Engineer: How can a binder cover exposed hydrophobic side chains on a surface that also carries serines and positive charges? That is the problem this site on a Trueperella thiamine-binding protein poses for a 70-residue minibinder.

Target: MLLAFSIAPQTSDQPDGSVSEAVAAAVKIVNESGLPNETTSMFTTLEGEWDEVMAVVKACVEELEKRTPRISLVMKADIRPGYTGQITAKVERVNKLLEQ

Starting binder: SSEYYKEVLELAKDPKTKKALYNYFGGSEKKVKEFISTFEKYVKFVGDDPDLEFYVDMFVAIVFDAIANQ

Co-folded model of the target and the binder:
Amino acid sequence: MLLAFSIAPQTSDQPDGSVSEAVAAAVKIVNESGLPNETTSMFTTLEGEWDEVMAVVKACVEELEKRTPRISLVMKADIRPGYTGQITAKVERVNKLLEQ
Amino acid sequence: SSEYYKEVLELAKDPKTKKALYNYFGGSEKKVKEFISTFEKYVKFVGDDPDLEFYVDMFVAIVFDAIANQ
């Protein structure tokens, strides 16, 4: 499955109202997961089996729970049994369309 | 479909919504500008392509989540 998600703490644990440290901690969890991933400034995309992908998302939620009492999570999944390499294929297809 | 995405894009450009996105992105004007410009690019080319719709729907979801959290 391919999953796009955005995770946002609803309050900052920083005096200046910044959430950048919390977001950086979540990105680190994704990067260390070993799953195919791509992170933009807007959201993160993961690819893997259901349990693998959802374990990573859960770890990101648990990390932010240490920092804020309220988290907003937005997710979209593309579930295509038997398909892999969709981060690369989907990104290349999208880039070709946007160049036209 | 493309009229809906265009309407949500125009909503994202509204000053009140841009403030909501600013808060959503942890106080980053740079991320708000990047979000809106990338969203506009995707809306321009979305048509009936499921790969583009996957990302456009993600942009739509973030806009409404940011507003709902004000």
């Amino acid at each position: 499955m391919l999953l796009a998600f955005s995770i946002a703490p609803q309050t900052s644990d920083q005096p200046d109202g910044s959430v950048s440290e919390a977001v950086a901690a979540a990105v680190k969890i994704v990067n260390e997961s070993g799953l195919p991933n791509e992170t933009t400034s807007m959201f993160t995309t993961l690819e893997g089996e259901w349990d693998e992908v959802m374990a990573v998302v859960k770890a990101c939620v648990e990390e932010l729970e240490k920092r804020t009492p309220r988290i907003s999570l937005v997710m979209k999944a593309d579930i295509r049994p038997g398909y892999t390499g969709q981060i690369t294929a989907k990104v290349e297809r999208v880039n070709k369309l946007l160049e036209q | 479909s493309s009229e809906y995405y265009k309407e949500v894009l125009e909503l994202a450009k509204d000053p009140k919504t841009k403030k909501a996105l600013y808060n959503y992105f942890g106080g980053s004007e740079k991320k708000v500008k990047e979000f809106i410009s990338t969203f506009e690019k995707y809306v321009k080319f979305v048509g009936d392509d499921p790969d583009l719709e996957f990302y456009v729907d993600m942009f739509v979801a973030i806009v409404f989540d940011a507003i709902a959290n004000q």

Analyst: All structures and effects here are computed, not measured, and real binding may differ. Each variant mutates the binder and is compared with the template, the best design so far.

Engineer: What about aspartate 65 to asparagine, in helix 4?

Analyst: Asp65 hydrogen-bonds to target Ser72 and touches Val74. The mutation is computed to be neutral. Asparagine keeps both contacts, suggesting the charge is dispensable.

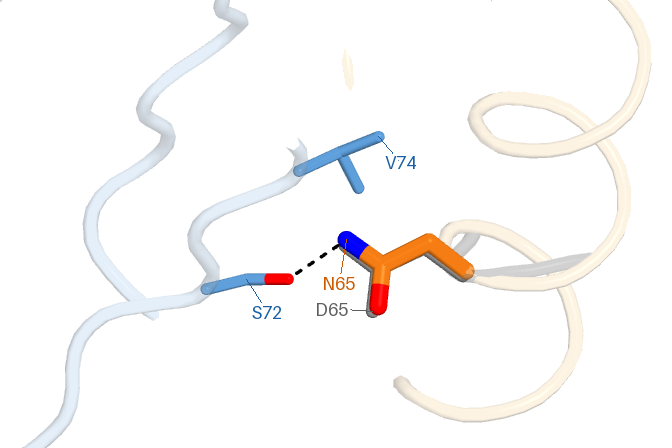
Aspartate 65 to asparagine beside Ser72 and Val74, with the old side chain gray, the new orange and target residues blue. Only one of the repeated predictions is pictured each time, with dashes for its possible hydrogen bonds; some don't hold up in repeat predictions, and the text doesn't count them.

Engineer: And methionine 58 to leucine, in the same helix?

Analyst: Met58 lies against target Ala4, Phe5, Ser6, Phe43 and Val74. Leucine is predicted to boost binding and enters the template. It trades Phe5 and Ser6 for Met75 and Lys76, and its compact shape may suit these strands.

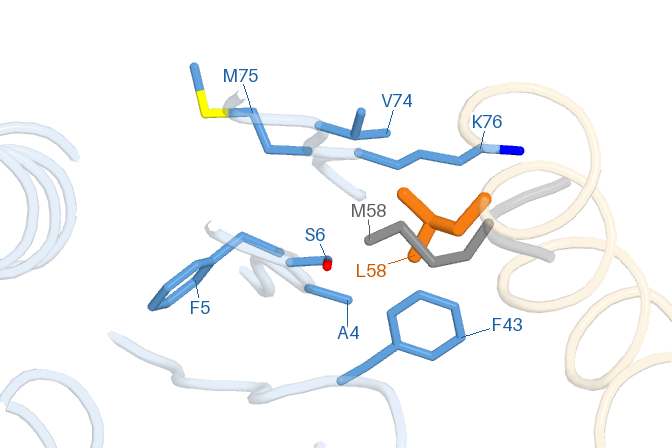
Methionine 58 to leucine near target Phe43, Val74 and Lys76.

Engineer: Phenylalanine 25 to tryptophan, in helix 2?

Analyst: Phe25 only grazes target Val19. This mutation is computed to be favorable and is kept. The larger ring reaches target Ala8, probably covering more nonpolar surface.

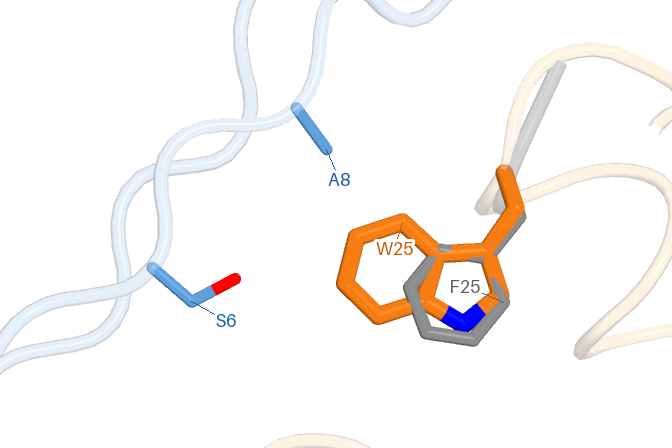
Phenylalanine 25 to tryptophan near target Ser6 and Ala8.

Engineer: What does lysine 31 to tyrosine do in helix 3?

Analyst: Lys31 hydrogen-bonds to the backbone of target Ser41 and touches Met42. Predicted binding hardly changes, so lysine stays. Tyrosine moves to target Val19 and Val23, perhaps an even trade.

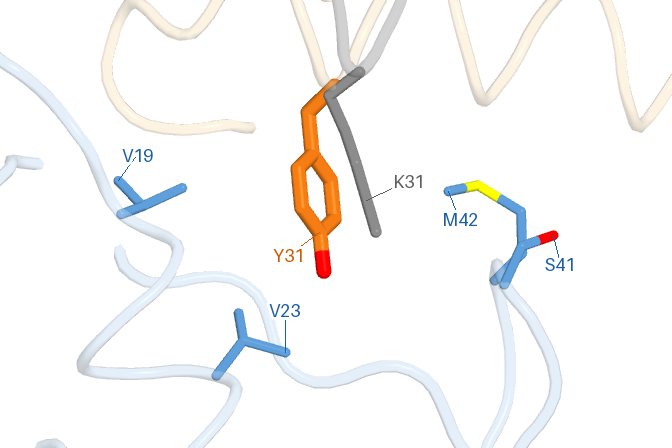
Lysine 31 to tyrosine among target Val19, Val23, Ser41 and Met42.

Engineer: Tyrosine 55 to leucine, in helix 4?

Analyst: Tyr55 contacts target Ala4, Phe43 and Val94 and hydrogen-bonds to Thr45. Leucine is predicted to diminish binding sharply and is discarded. Of those partners it retains only Phe43, so the ring's reach, its hydroxyl or both likely matter.

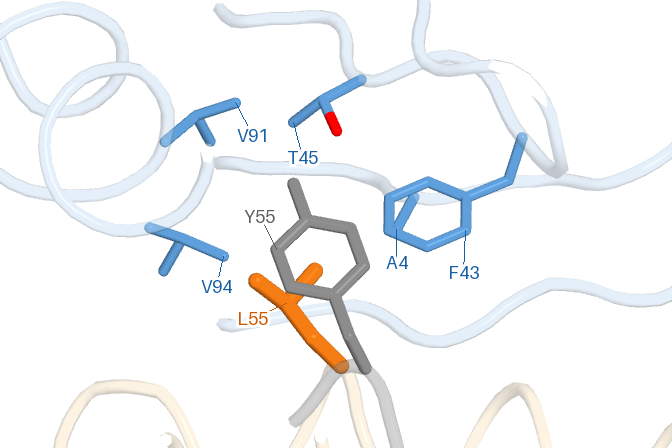
Tyrosine 55 to leucine among target Ala4, Phe43, Thr45 and Val94.

Engineer: Glutamate 34 to arginine, together with leucine 58 to isoleucine?

Analyst: Glu34, in helix 3, touches target Met42, while Leu58 rests on the strands. The pair is computed to be unfavorable and is dropped. Arginine adds target Ser41, but isoleucine loses Val74 and Met75. Branching near the backbone may fit poorly, though either mutation could be responsible.

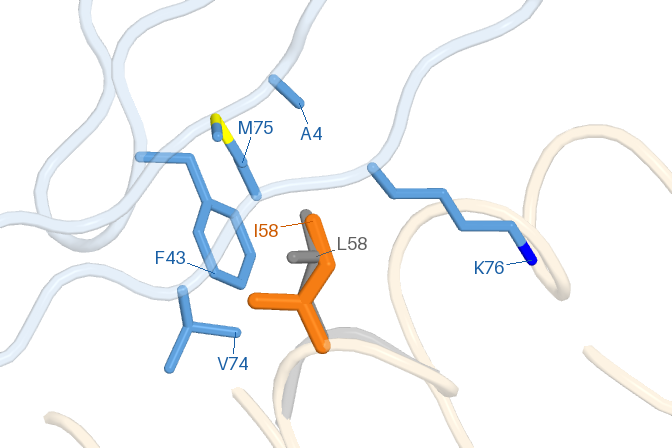
Leucine 58 to isoleucine near target Phe43, Val74 and Met75.

Engineer: How about tyrosine 24 to leucine, lysine 31 to isoleucine and isoleucine 62 to tyrosine?

Analyst: Tyr24 touches target Ala8 and hydrogen-bonds to Ser72, Lys31 meets target Ser41 and Met42, and Ile62 contacts target Phe43 and Val74. This variant is computed to be strongly unfavorable, leaving the template unchanged. Leu24 keeps only a backbone hydrogen bond to target Gln10, Ile31 makes little contact, and Tyr62 exchanges target Phe43 for hydrogen bonds to Ser6. Lost packing may outweigh those bonds, but no single mutation can be blamed.

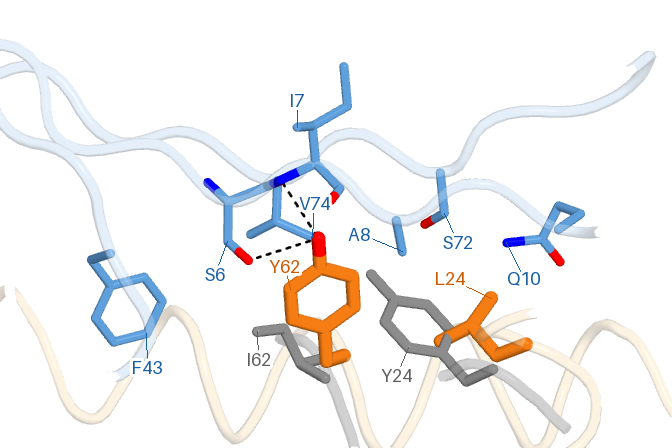
Isoleucine 62 to tyrosine and tyrosine 24 to leucine near target Ser6, Ala8 and Phe43.

Engineer: Aspartate 51 to alanine, in helix 4?

Analyst: Asp51 forms salt bridges with target Lys90 and Arg93. The mutation is predicted to diminish binding, so aspartate remains. Alanine still touches Lys90 but cannot pair with either charge, the likely cost.

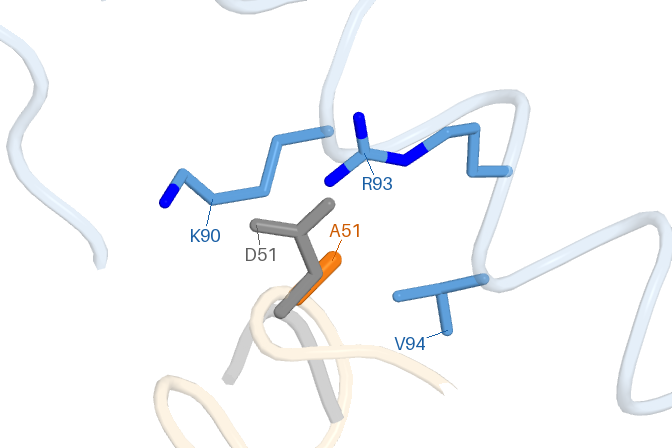
Aspartate 51 to alanine beside target Lys90 and Arg93.

Engineer: Phenylalanine 54 to isoleucine, a turn along?

Analyst: Phe54 spans target Ala4, Lys76, Ala77 and Asp78. Isoleucine is computed to be unfavorable and is set aside. It reaches only Ala4 and Lys76, suggesting a broad ring covers the strands better.

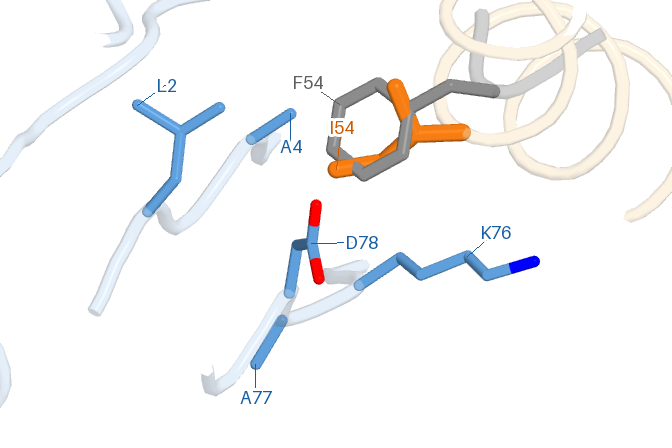
Phenylalanine 54 to isoleucine near target Ala4, Lys76, Ala77 and Asp78.

Engineer: Lysine 41 to glutamine, in helix 3?

Analyst: Lys41 leans on target Leu98. The computed effect is neutral, and the template stands. Glutamine keeps that contact and hydrogen-bonds to the Leu98 backbone, with no evident benefit.

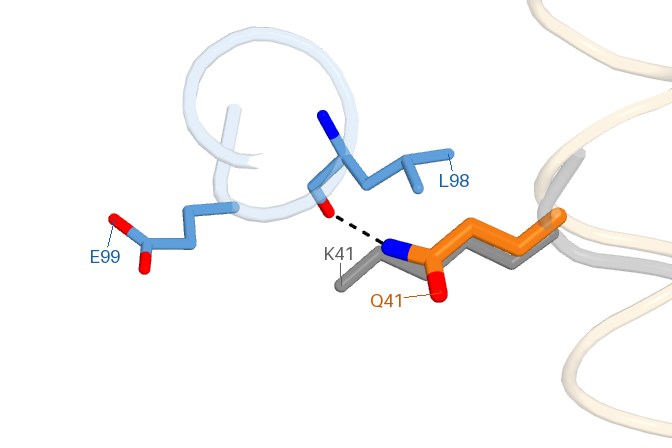
Lysine 41 to glutamine beside target Leu98.

Engineer: What happens with aspartate 65 to leucine?

Analyst: Asp65 still hydrogen-bonds to target Ser72. Leucine is predicted to boost binding and is carried forward. It merely brushes Ser72 and Val74, while binder Asn69 switches its hydrogen bond from target Arg70 to Ser72. These contacts do not clearly explain the gain.

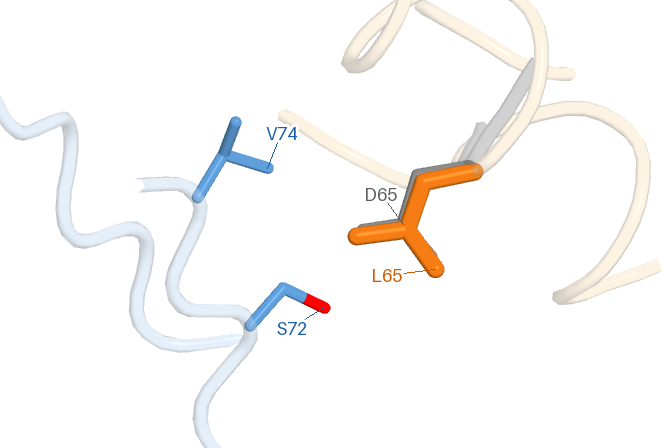
Aspartate 65 to leucine beside target Ser72 and Val74.

Engineer: Lysine 41 to leucine with phenylalanine 45 to lysine?

Analyst: Both old residues touch target Leu98, with Lys41 now bonding to its backbone and Phe45 also meeting target Gln100. Together the mutations are computed to be favorable, and both are kept. Each maintains the Leu98 contact, and Lys45 hydrogen-bonds to the Gln100 backbone. Nonpolar and polar groups may be better placed this way, though their contributions cannot be separated.

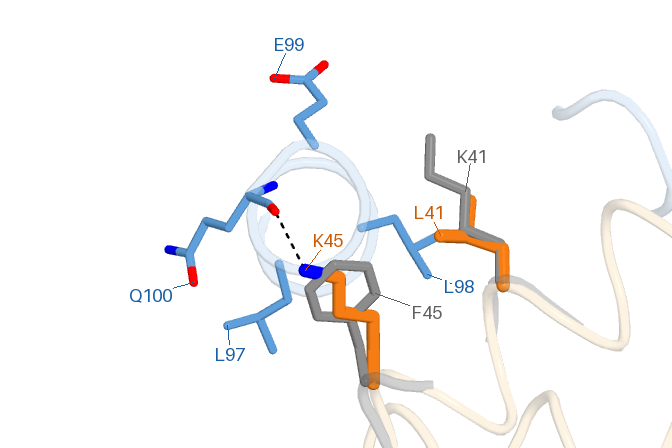
Phenylalanine 45 to lysine and lysine 41 to leucine near target Leu98 and Gln100.

Engineer: And lysine 31 to tyrosine on this template?

Analyst: Lys31 still engages target Ser41 and Met42. Predicted binding is again about level, so the mutation is not kept. The ring meets target Val19, Ser20 and Val23, apparently just offsetting the lost contacts.

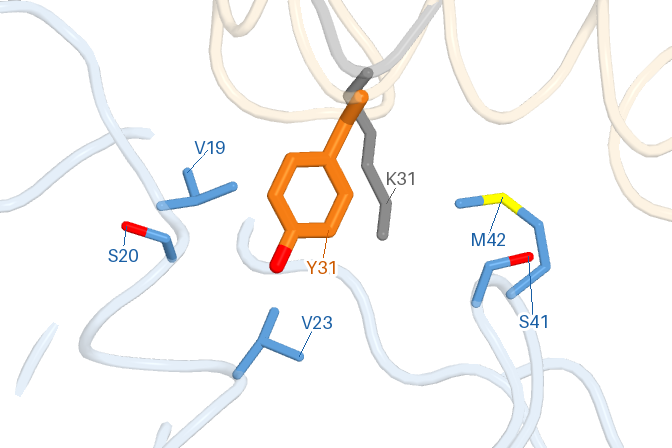
Lysine 31 to tyrosine near target Val19, Ser20 and Val23.

Engineer: Leucine 52 to asparagine, in helix 4?

Analyst: Leu52 sits against Val94, Leu97 and Leu98 on a target helix. Asparagine is predicted to diminish binding greatly and is rejected. It scarcely reaches Leu97, and binder Tyr42 and Lys45 lose target Leu98. A polar amide probably disrupts this hydrophobic cluster.

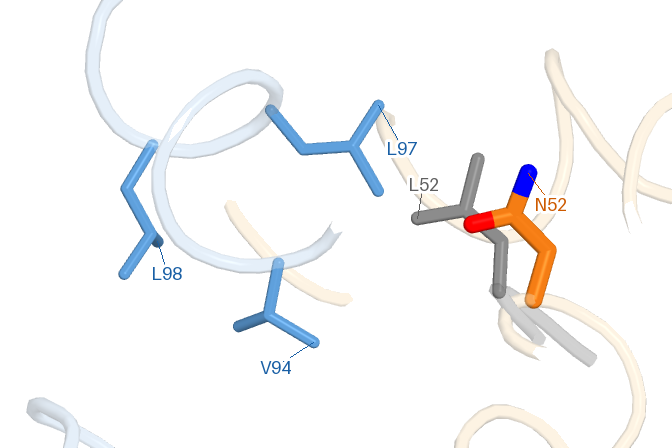
Leucine 52 to asparagine beside target Val94, Leu97 and Leu98.

Engineer: Threonine 38 to tyrosine, in helix 3?

Analyst: Thr38 touches target Met42. The variant is computed to be neutral, so threonine stays. Tyrosine adds target Ser41, but binder Lys31 and Glu34 lose their contacts there, possibly cancelling any gain.

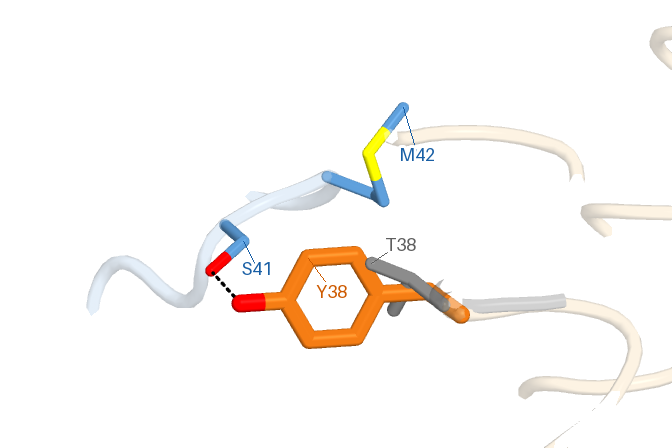
Threonine 38 to tyrosine beside target Ser41 and Met42.

Engineer: Lysine 31 to tyrosine, glutamate 34 to lysine and alanine 61 to aspartate together?

Analyst: Lys31 bonds to target Ser41 and, like Glu34, touches target Met42, while Ala61 grazes target Val74. The combination is predicted to boost binding and becomes the template. Tyr31 covers target Val19, Ser20 and Val23, while Lys34 and Asp61 keep their predecessors' contacts. Binder Trp25, Ser28 and Thr38 gain target Met42, Val19 and Ser41, respectively. Since Tyr31 alone is neutral, the gain probably needs one or both of the other mutations.

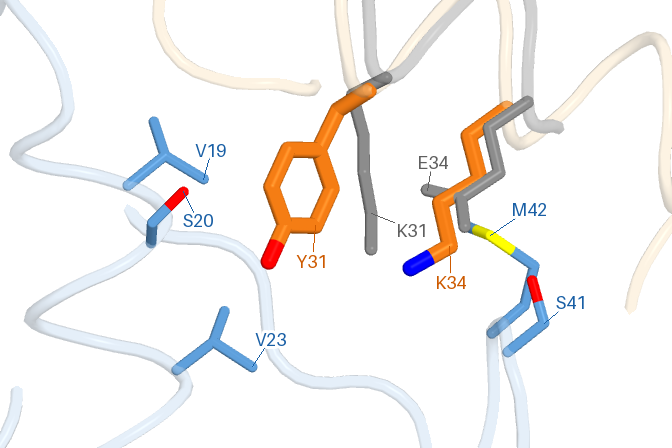
Lysine 31 to tyrosine and glutamate 34 to lysine near target Val19, Val23 and Met42.

Engineer: Tyrosine 42 to phenylalanine with aspartate 51 to proline?

Analyst: Tyr42 contacts target Val94 and Leu98, and Asp51 pairs with target Lys90 and Arg93. This variant is computed to be highly unfavorable and is dropped. Its placement is too uncertain to assign contacts. Proline removes the charge and may distort helix 4, but the lost hydroxyl could also contribute.

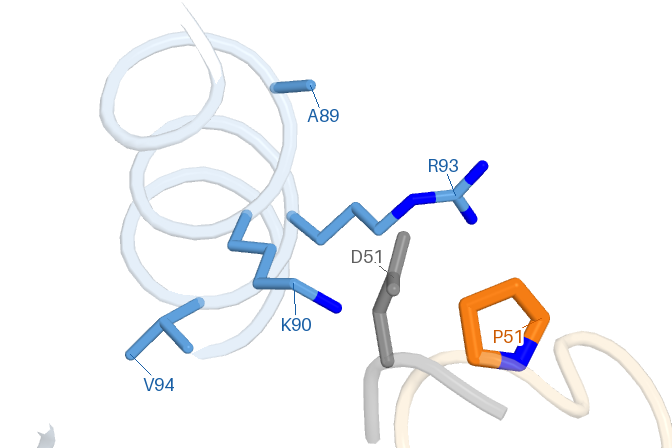
Aspartate 51 to proline near target Lys90 and Arg93.

Engineer: Which design is best overall?

Analyst: It carries Trp25, Tyr31, Lys34, Leu41, Lys45, Leu58, Asp61 and Leu65. It is predicted to bind far better than the start, with a confidently modelled interface.

Final binder: SSEYYKEVLELAKDPKTKKALYNYWGGSEKYVKKFISTFELYVKKVGDDPDLEFYVDLFVDIVFLAIANQ

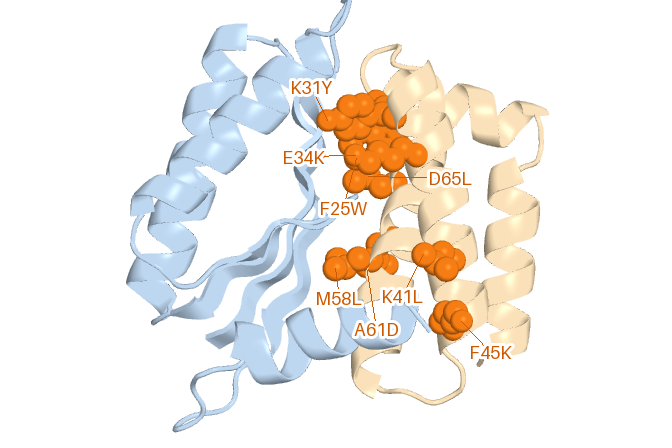
The final complex, with the target pale blue, the binder pale orange and mutated side chains as orange spheres.

Engineer: So what does this target want?

Analyst: The predictions favor a hydrophobic face on binder helix 4, with aromatic Phe54 and Tyr55, Leu58 over the strands, and Leu52 against target Leu97 and Leu98. Beside it, they favor an acidic residue at binder position 51, facing target Lys90 and Arg93. Tryptophan is preferred at binder position 25 and leucine at 65, while 31, 38 and 41 tolerate some variety. They disfavor replacing the central rings with smaller aliphatic side chains, making position 52 polar, or removing the charge at 51.